Engineer: The target is the DUF7344 domain-containing protein from Halomarina.

Target sequence: MTGTGPESWTPDDLSKEQALTLMSRPRRRHVVHALLEADDGALTREELVNILAAGRQATHPSDIEDDRLRTIDTSLVHLHLPKLDNHDVVEYDRDSGHVELSETASDVLPLLQFADDPE

Starting minibinder: SPLFEFLMDLVKNEKQREELKKFMEEFEEEMKKSKNEEERDRIFTRYLRRFLKVFLGKEVEEDD

This is the structural model for those sequences.
């Protein structure tokens, strides 16, 4: 069990400004949402692409254009997953495509809740 | 509101704290008028980006 001492539970693990910056992009919010809904907090990049392309609507993955899938995949590979990983919100293994929520994700959860229900 | 308290902690200038109150009132009013999750998502994005730029002086990534 890795040390999650009192200091790892403080706001200084991820500053409020850093959390706001990370959550200012809807695609990054949608990645964290998708991982939260996953049974073990983990998805492959391919699964994330399909979920994000389908959106909150019940759009079947087979109905989604390849260009949209590639656009989303490109943004995840080159921007959003690296950014989330650099701040330890997710663990992203580029080789396997594995993406998993880390404990630091708890610092952005309040912002996700505000986006869904601001009251 | 919890979001207001979250943002207020980041704003030190008393004049800006007053501006933040008006900012939050506008945000809450737009969220109340929103019709669906997609619209709320867009409103949240717009206001977070404005907060970062106006109150924290940050350049907002991917202005693009």

Analyst: All structures and binding changes here are predictions, not measurements.

Engineer: Does replacing the binder's phenylalanine 27 with tyrosine, glutamate 28 with tyrosine, arginine 40 with methionine and glutamate 62 with proline improve affinity?

Analyst: Yes, predicted affinity improves, making this mutant the template. Previously, all four made little contact. Now Tyr28 in helix 2 and Met40 in helix 3 meet the target's Pro118, which plausibly suits their nonpolar surfaces. In the tail, Pro62 forms a backbone hydrogen bond with the target's Arg25. No replacement can be credited alone.

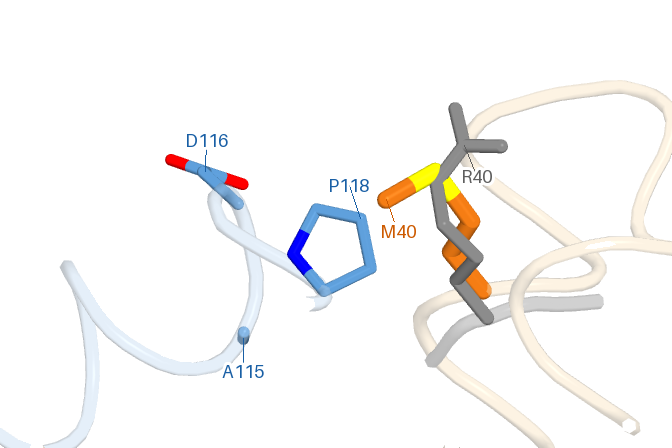
Arginine 40 to methionine near the target's Ala115, Asp116 and Pro118, with old side chain gray, new orange and target blue. Here and below, any dashes link polar atoms that lie close in one sampled model; only those that persist from model to model count as bonds in the text.

Engineer: With phenylalanine 6 to isoleucine, in helix 1, would binding suffer?

Analyst: No, predicted binding holds steady, and the template stays. The ring touched the target's Lys16, Leu20, Leu111 and Phe114. Isoleucine keeps Phe114 and finds Trp9, so another hydrophobic side chain apparently suffices.

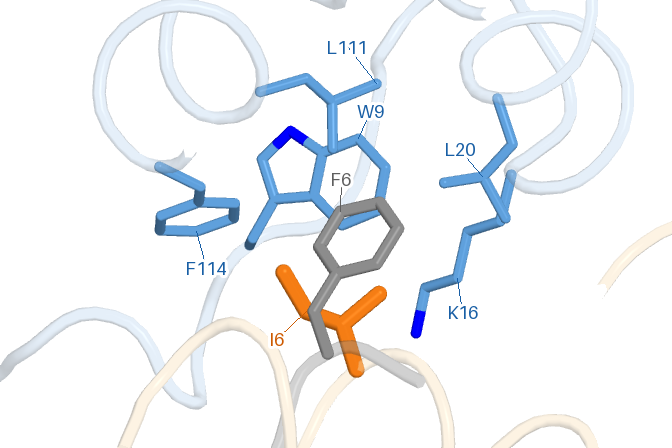
Phenylalanine 6 to isoleucine among the target's Trp9, Lys16, Leu20, Leu111 and Phe114.

Engineer: With glutamate 37 to proline, methionine 40 to arginine, phenylalanine 51 to valine and aspartate 64 to glutamine, is binding less or more avid?

Analyst: Less avid, in the prediction. Helix 3 loses its hold on the target's Arg56 and Pro118, and the smaller Val51 hardly reaches Leu20. At the tail's end, neutral Gln64 gives up salt bridges to the target's Arg25 and Arg27.

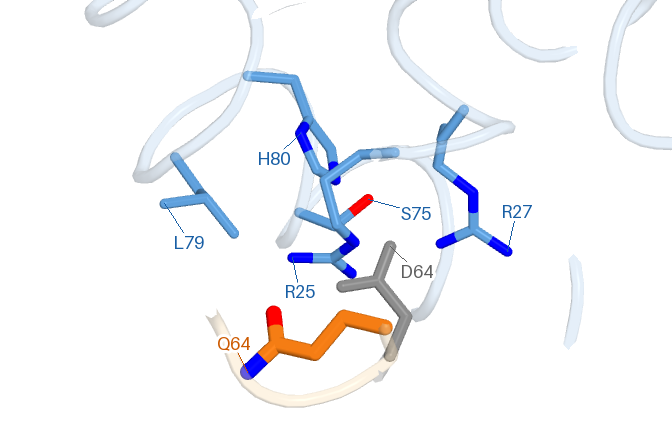
Aspartate 64 to glutamine near the target's Arg25, Arg27 and His80.

Engineer: Do valine 11 to proline, glutamate 37 to proline, leucine 52 to methionine and aspartate 64 to glutamine improve affinity?

Analyst: No, predicted affinity drops. Loop position 11 makes no lasting contact either way, and Met52 in helix 3 still covers the target's Leu20. Pro37 and Gln64 again forfeit contacts with target arginines, a possible shared cause.

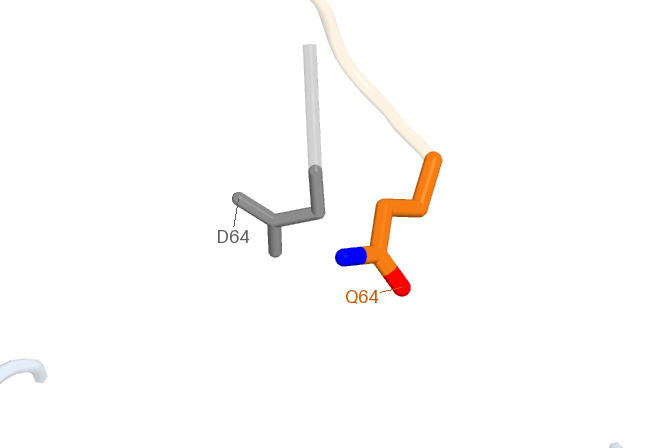
Aspartate 64 to glutamine, with the old binder overlaid on the new pose.

Engineer: Would binding suffer from leucine 3 to isoleucine, leucine 10 to methionine, tyrosine 28 to glutamate and glutamate 37 to arginine?

Analyst: Yes, it is predicted to suffer. In helix 1, Ile3 and Met10 add the target's Leu111 and Leu20 respectively, and Arg37 pairs with its Asp116. But Glu28 leaves the target's Pro118 and Glu119, and the binder's Phe6 loses hydrophobic contacts, perhaps outweighing those gains.

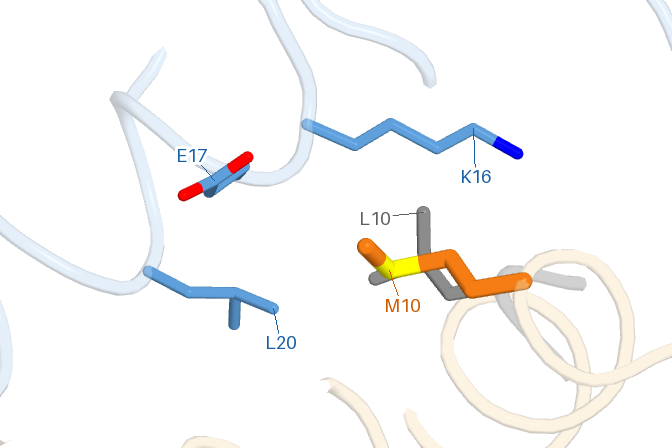
Leucine 10 to methionine beside the target's Lys16, Glu17 and Leu20.

Engineer: Does glutamate 61 to phenylalanine bind less or more avidly than the template?

Analyst: Less avidly, by prediction. This tail glutamate formed salt bridges with the target's Arg25, Arg28 and Lys83. The ring rests against Ser24 and Arg25 but cannot complement their surroundings' positive charge, which likely explains the loss.

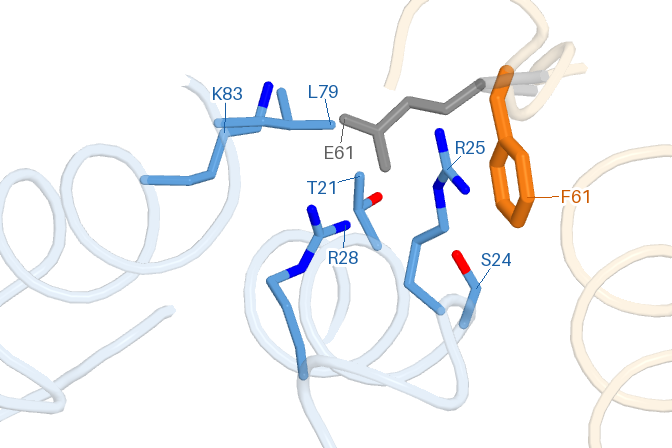
Glutamate 61 to phenylalanine near the target's Ser24, Arg25, Arg28 and Lys83.

Engineer: Do tyrosine 28 to leucine, phenylalanine 44 to histidine, lysine 58 to arginine and proline 62 to methionine improve affinity?

Analyst: No, predicted affinity drops sharply. In the template, Phe44 in helix 3 contacts the target's Arg29, Phe114 and Ala115, while Lys58 in the tail pairs with its Glu17. The mutant has no reliable placement, so contacts cannot identify the cause.

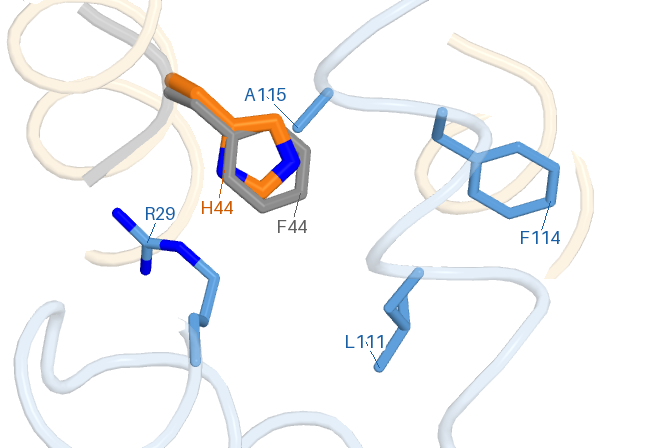
Phenylalanine 44 to histidine, overlaid on the earlier pose near the target's Arg29, Leu111, Phe114 and Ala115.

Engineer: Would binding suffer from proline 2 to alanine, aspartate 41 to glutamate, leucine 52 to glutamine and aspartate 63 to alanine?

Analyst: Yes, modelled binding suffers. Ala2 in helix 1 leaves the target's Phe114. Glu41 in helix 3 keeps the target's Arg29 and His30 but loses the Arg56 salt bridge. Gln52 hydrogen-bonds to the target's Thr21 yet puts a polar group beside Leu20, possibly a poor trade. Position 63 remains peripheral.

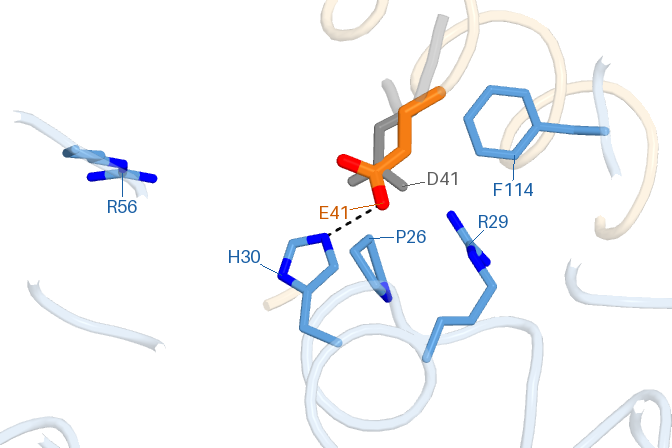
Aspartate 41 to glutamate among the target's Arg29, His30, Arg56 and Phe114.

Engineer: Is methionine 31 to isoleucine, in helix 2, less or more avid?

Analyst: About equally avid, as computed, so the template is unchanged. Both hydrophobic side chains lie against the target's Pro118.

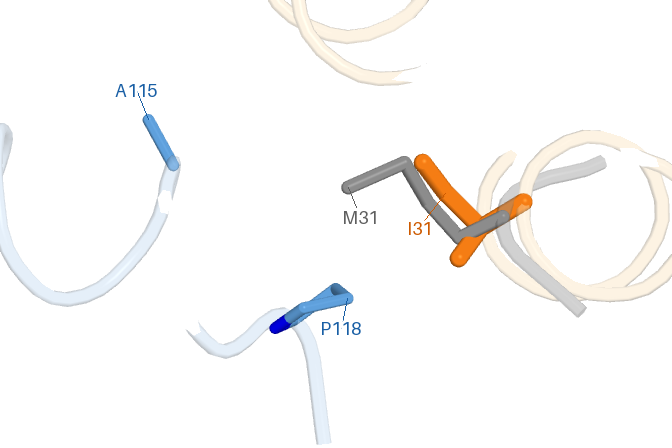
Methionine 31 to isoleucine beside the target's Ala115 and Pro118.

Engineer: Do leucine 3 to aspartate, leucine 10 to arginine, lysine 58 to arginine and proline 62 to aspartate improve affinity?

Analyst: No, predicted affinity falls steeply, and the binder docks differently. Asp3 abandons the target's Phe114 for Arg29, Arg10 leaves its Lys16, and the tail loses the Glu17 salt bridge and Pro62's hydrogen bond. Charging helix 1's hydrophobic face may be responsible, though Arg58 also appeared in the previous steep fall.

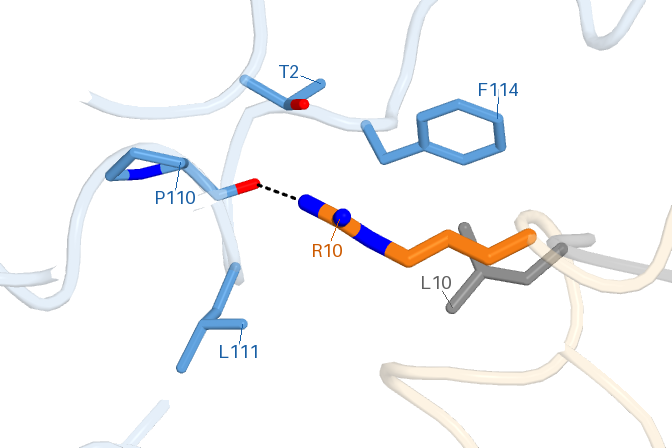
Leucine 10 to arginine near the target's Pro110, Leu111 and Phe114, with the old binder overlaid on the new pose.

Engineer: Would binding suffer from phenylalanine 6 to aspartate, tyrosine 28 to aspartate, threonine 45 to tryptophan and glutamate 61 to valine?

Analyst: Yes, severely in the prediction, with no trustworthy docking. Two packing rings become charges, and Glu61's charge disappears. Tryptophan may also crowd helix 3 where Thr45 touched the target's Pro26 and hydrogen-bonded to Arg29.

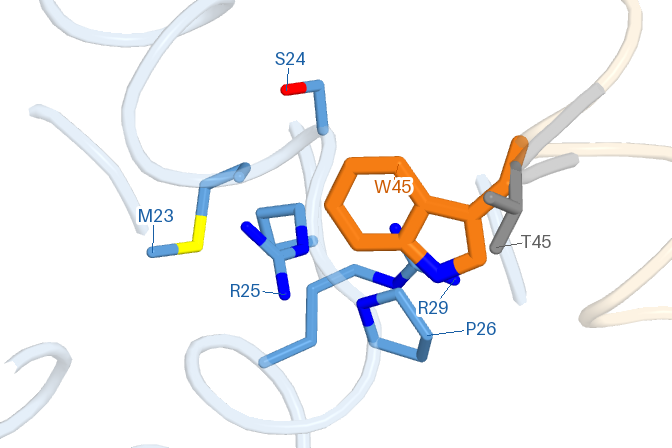
Threonine 45 to tryptophan, overlaid on the earlier pose near the target's Ser24, Pro26 and Arg29.

Engineer: Does phenylalanine 44 to histidine, alone, bind less or more avidly?

Analyst: More avidly, the prediction says, and it becomes the template. Histidine keeps the target's Arg29, exchanges Phe114 and Ala115 for Gln113, and hydrogen-bonds to the Leu111 backbone. Phenylalanine's ring cannot make that bond, which may explain the gain. Helix 1 also trades contacts on the target's Phe114 for Pro110. Evidently histidine alone did not cause the earlier collapse.

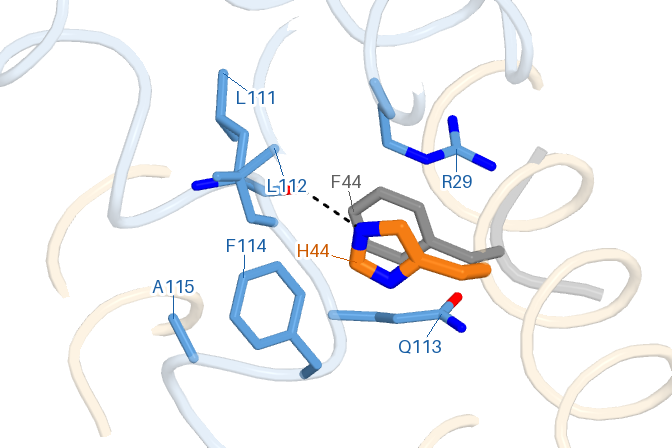
Phenylalanine 44 to histidine among the target's Arg29, Leu111, Gln113 and Phe114.

Engineer: Does aspartate 63 to alanine, alone, improve affinity?

Analyst: No, predicted affinity is steady, and the template stands. The tail loses a salt bridge to the target's Arg25, but new helix 2 contacts with its Phe114 and Ala115 may compensate.

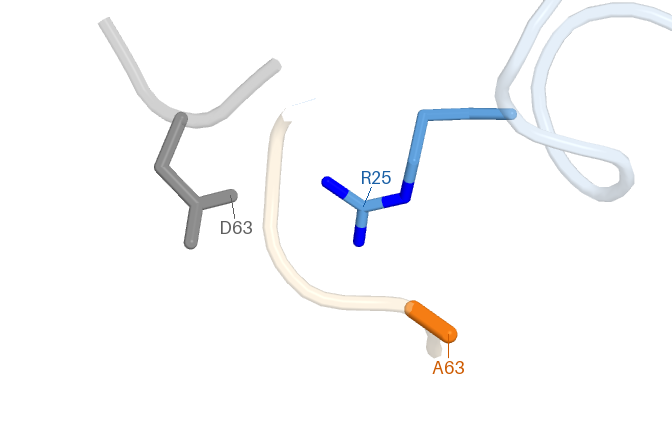
Aspartate 63 to alanine near the target's Arg25, with the old binder overlaid on the new pose.

Engineer: Would binding suffer from aspartate 9 to glutamate, in helix 1?

Analyst: No, it is expected to hold steady, so Asp9 stays. Either acid forms a salt bridge with the target's Lys16.

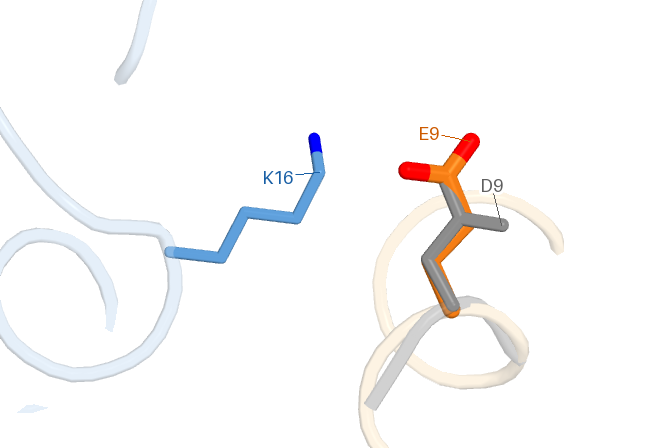
Aspartate 9 to glutamate beside the target's Lys16.

Engineer: With phenylalanine 6 to histidine, leucine 7 to phenylalanine, leucine 52 to serine and aspartate 64 to asparagine, is binding less or more avid?

Analyst: Far less avid, as modelled, and the binder shifts. His6 loses the target's Lys16 and Leu111, Phe7 moves from Leu20 toward Phe114, and little Ser52 only grazes Leu20. Uncovering that leucine may be costly. Asp64 had no stable contact to lose in this template.

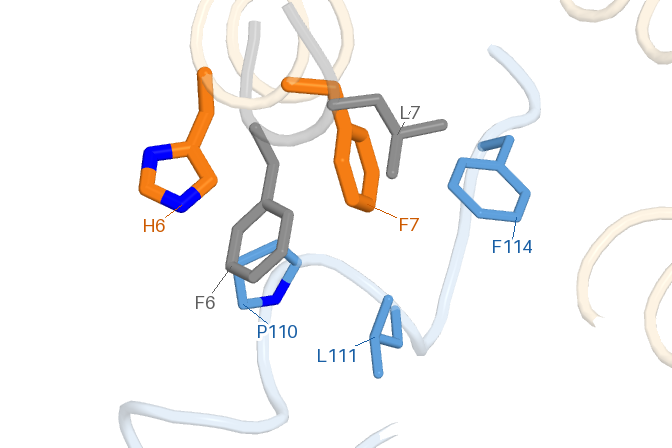
Phenylalanine 6 to histidine and leucine 7 to phenylalanine near the target's Pro110, Leu111 and Phe114, with the old binder overlaid on the new pose.

Engineer: Do tyrosine 28 to histidine, methionine 40 to asparagine, leucine 48 to tryptophan and aspartate 64 to tryptophan improve affinity?

Analyst: No, predicted affinity plunges, and no dependable complex emerges. Of these, only Leu48 in helix 3 was firmly engaged, against the target's Leu20 and Ser24. Tryptophan may be too bulky there, though it is not tested alone.

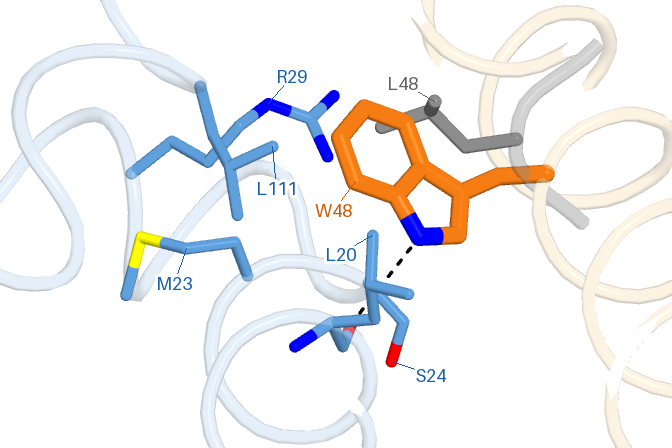
Leucine 48 to tryptophan near the target's Leu20, Met23 and Ser24.

Engineer: Which design is best overall?

Analyst: The one carrying Tyr27, Tyr28, Met40, His44 and Pro62. Its interface is confidently modelled, and it is predicted to bind better than the start.

Final sequence: SPLFEFLMDLVKNEKQREELKKFMEEYYEEMKKSKNEEEMDRIHTRYLRRFLKVFLGKEVEPDD

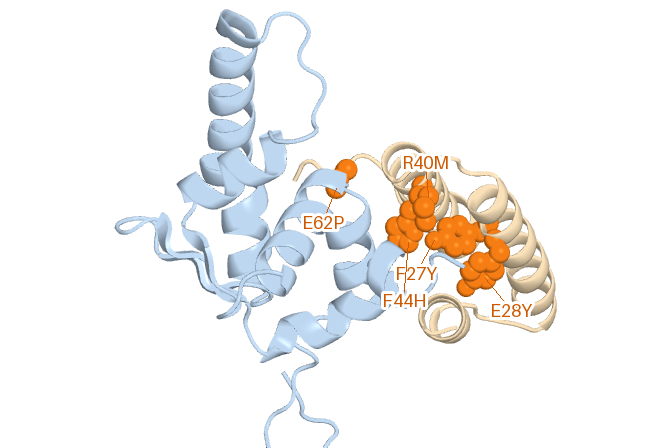
The final complex, target pale blue and binder pale orange, with changed side chains as orange spheres.

Engineer: What does this target want from a binder?

Analyst: The predictions favor hydrophobic cover for its Leu20, from binder positions 7, 48, 51 and 52, and for its Pro110 and Leu111, from positions 2 and 6. They favor histidine at 44, bonding to the target's Leu111 backbone. Around these, the binder's Asp41 and Thr45 engage the target's Arg29, an acid at 9 meets Lys16, and Lys58 meets Glu17.

They also favor keeping Glu61, although its salt bridges do not persist in the final model. They disfavor charges on helix 1's hydrophobic face, small or polar residues against the target's Leu20, and tryptophan at 45 or 48, but those warnings rest on combined replacements and are less certain.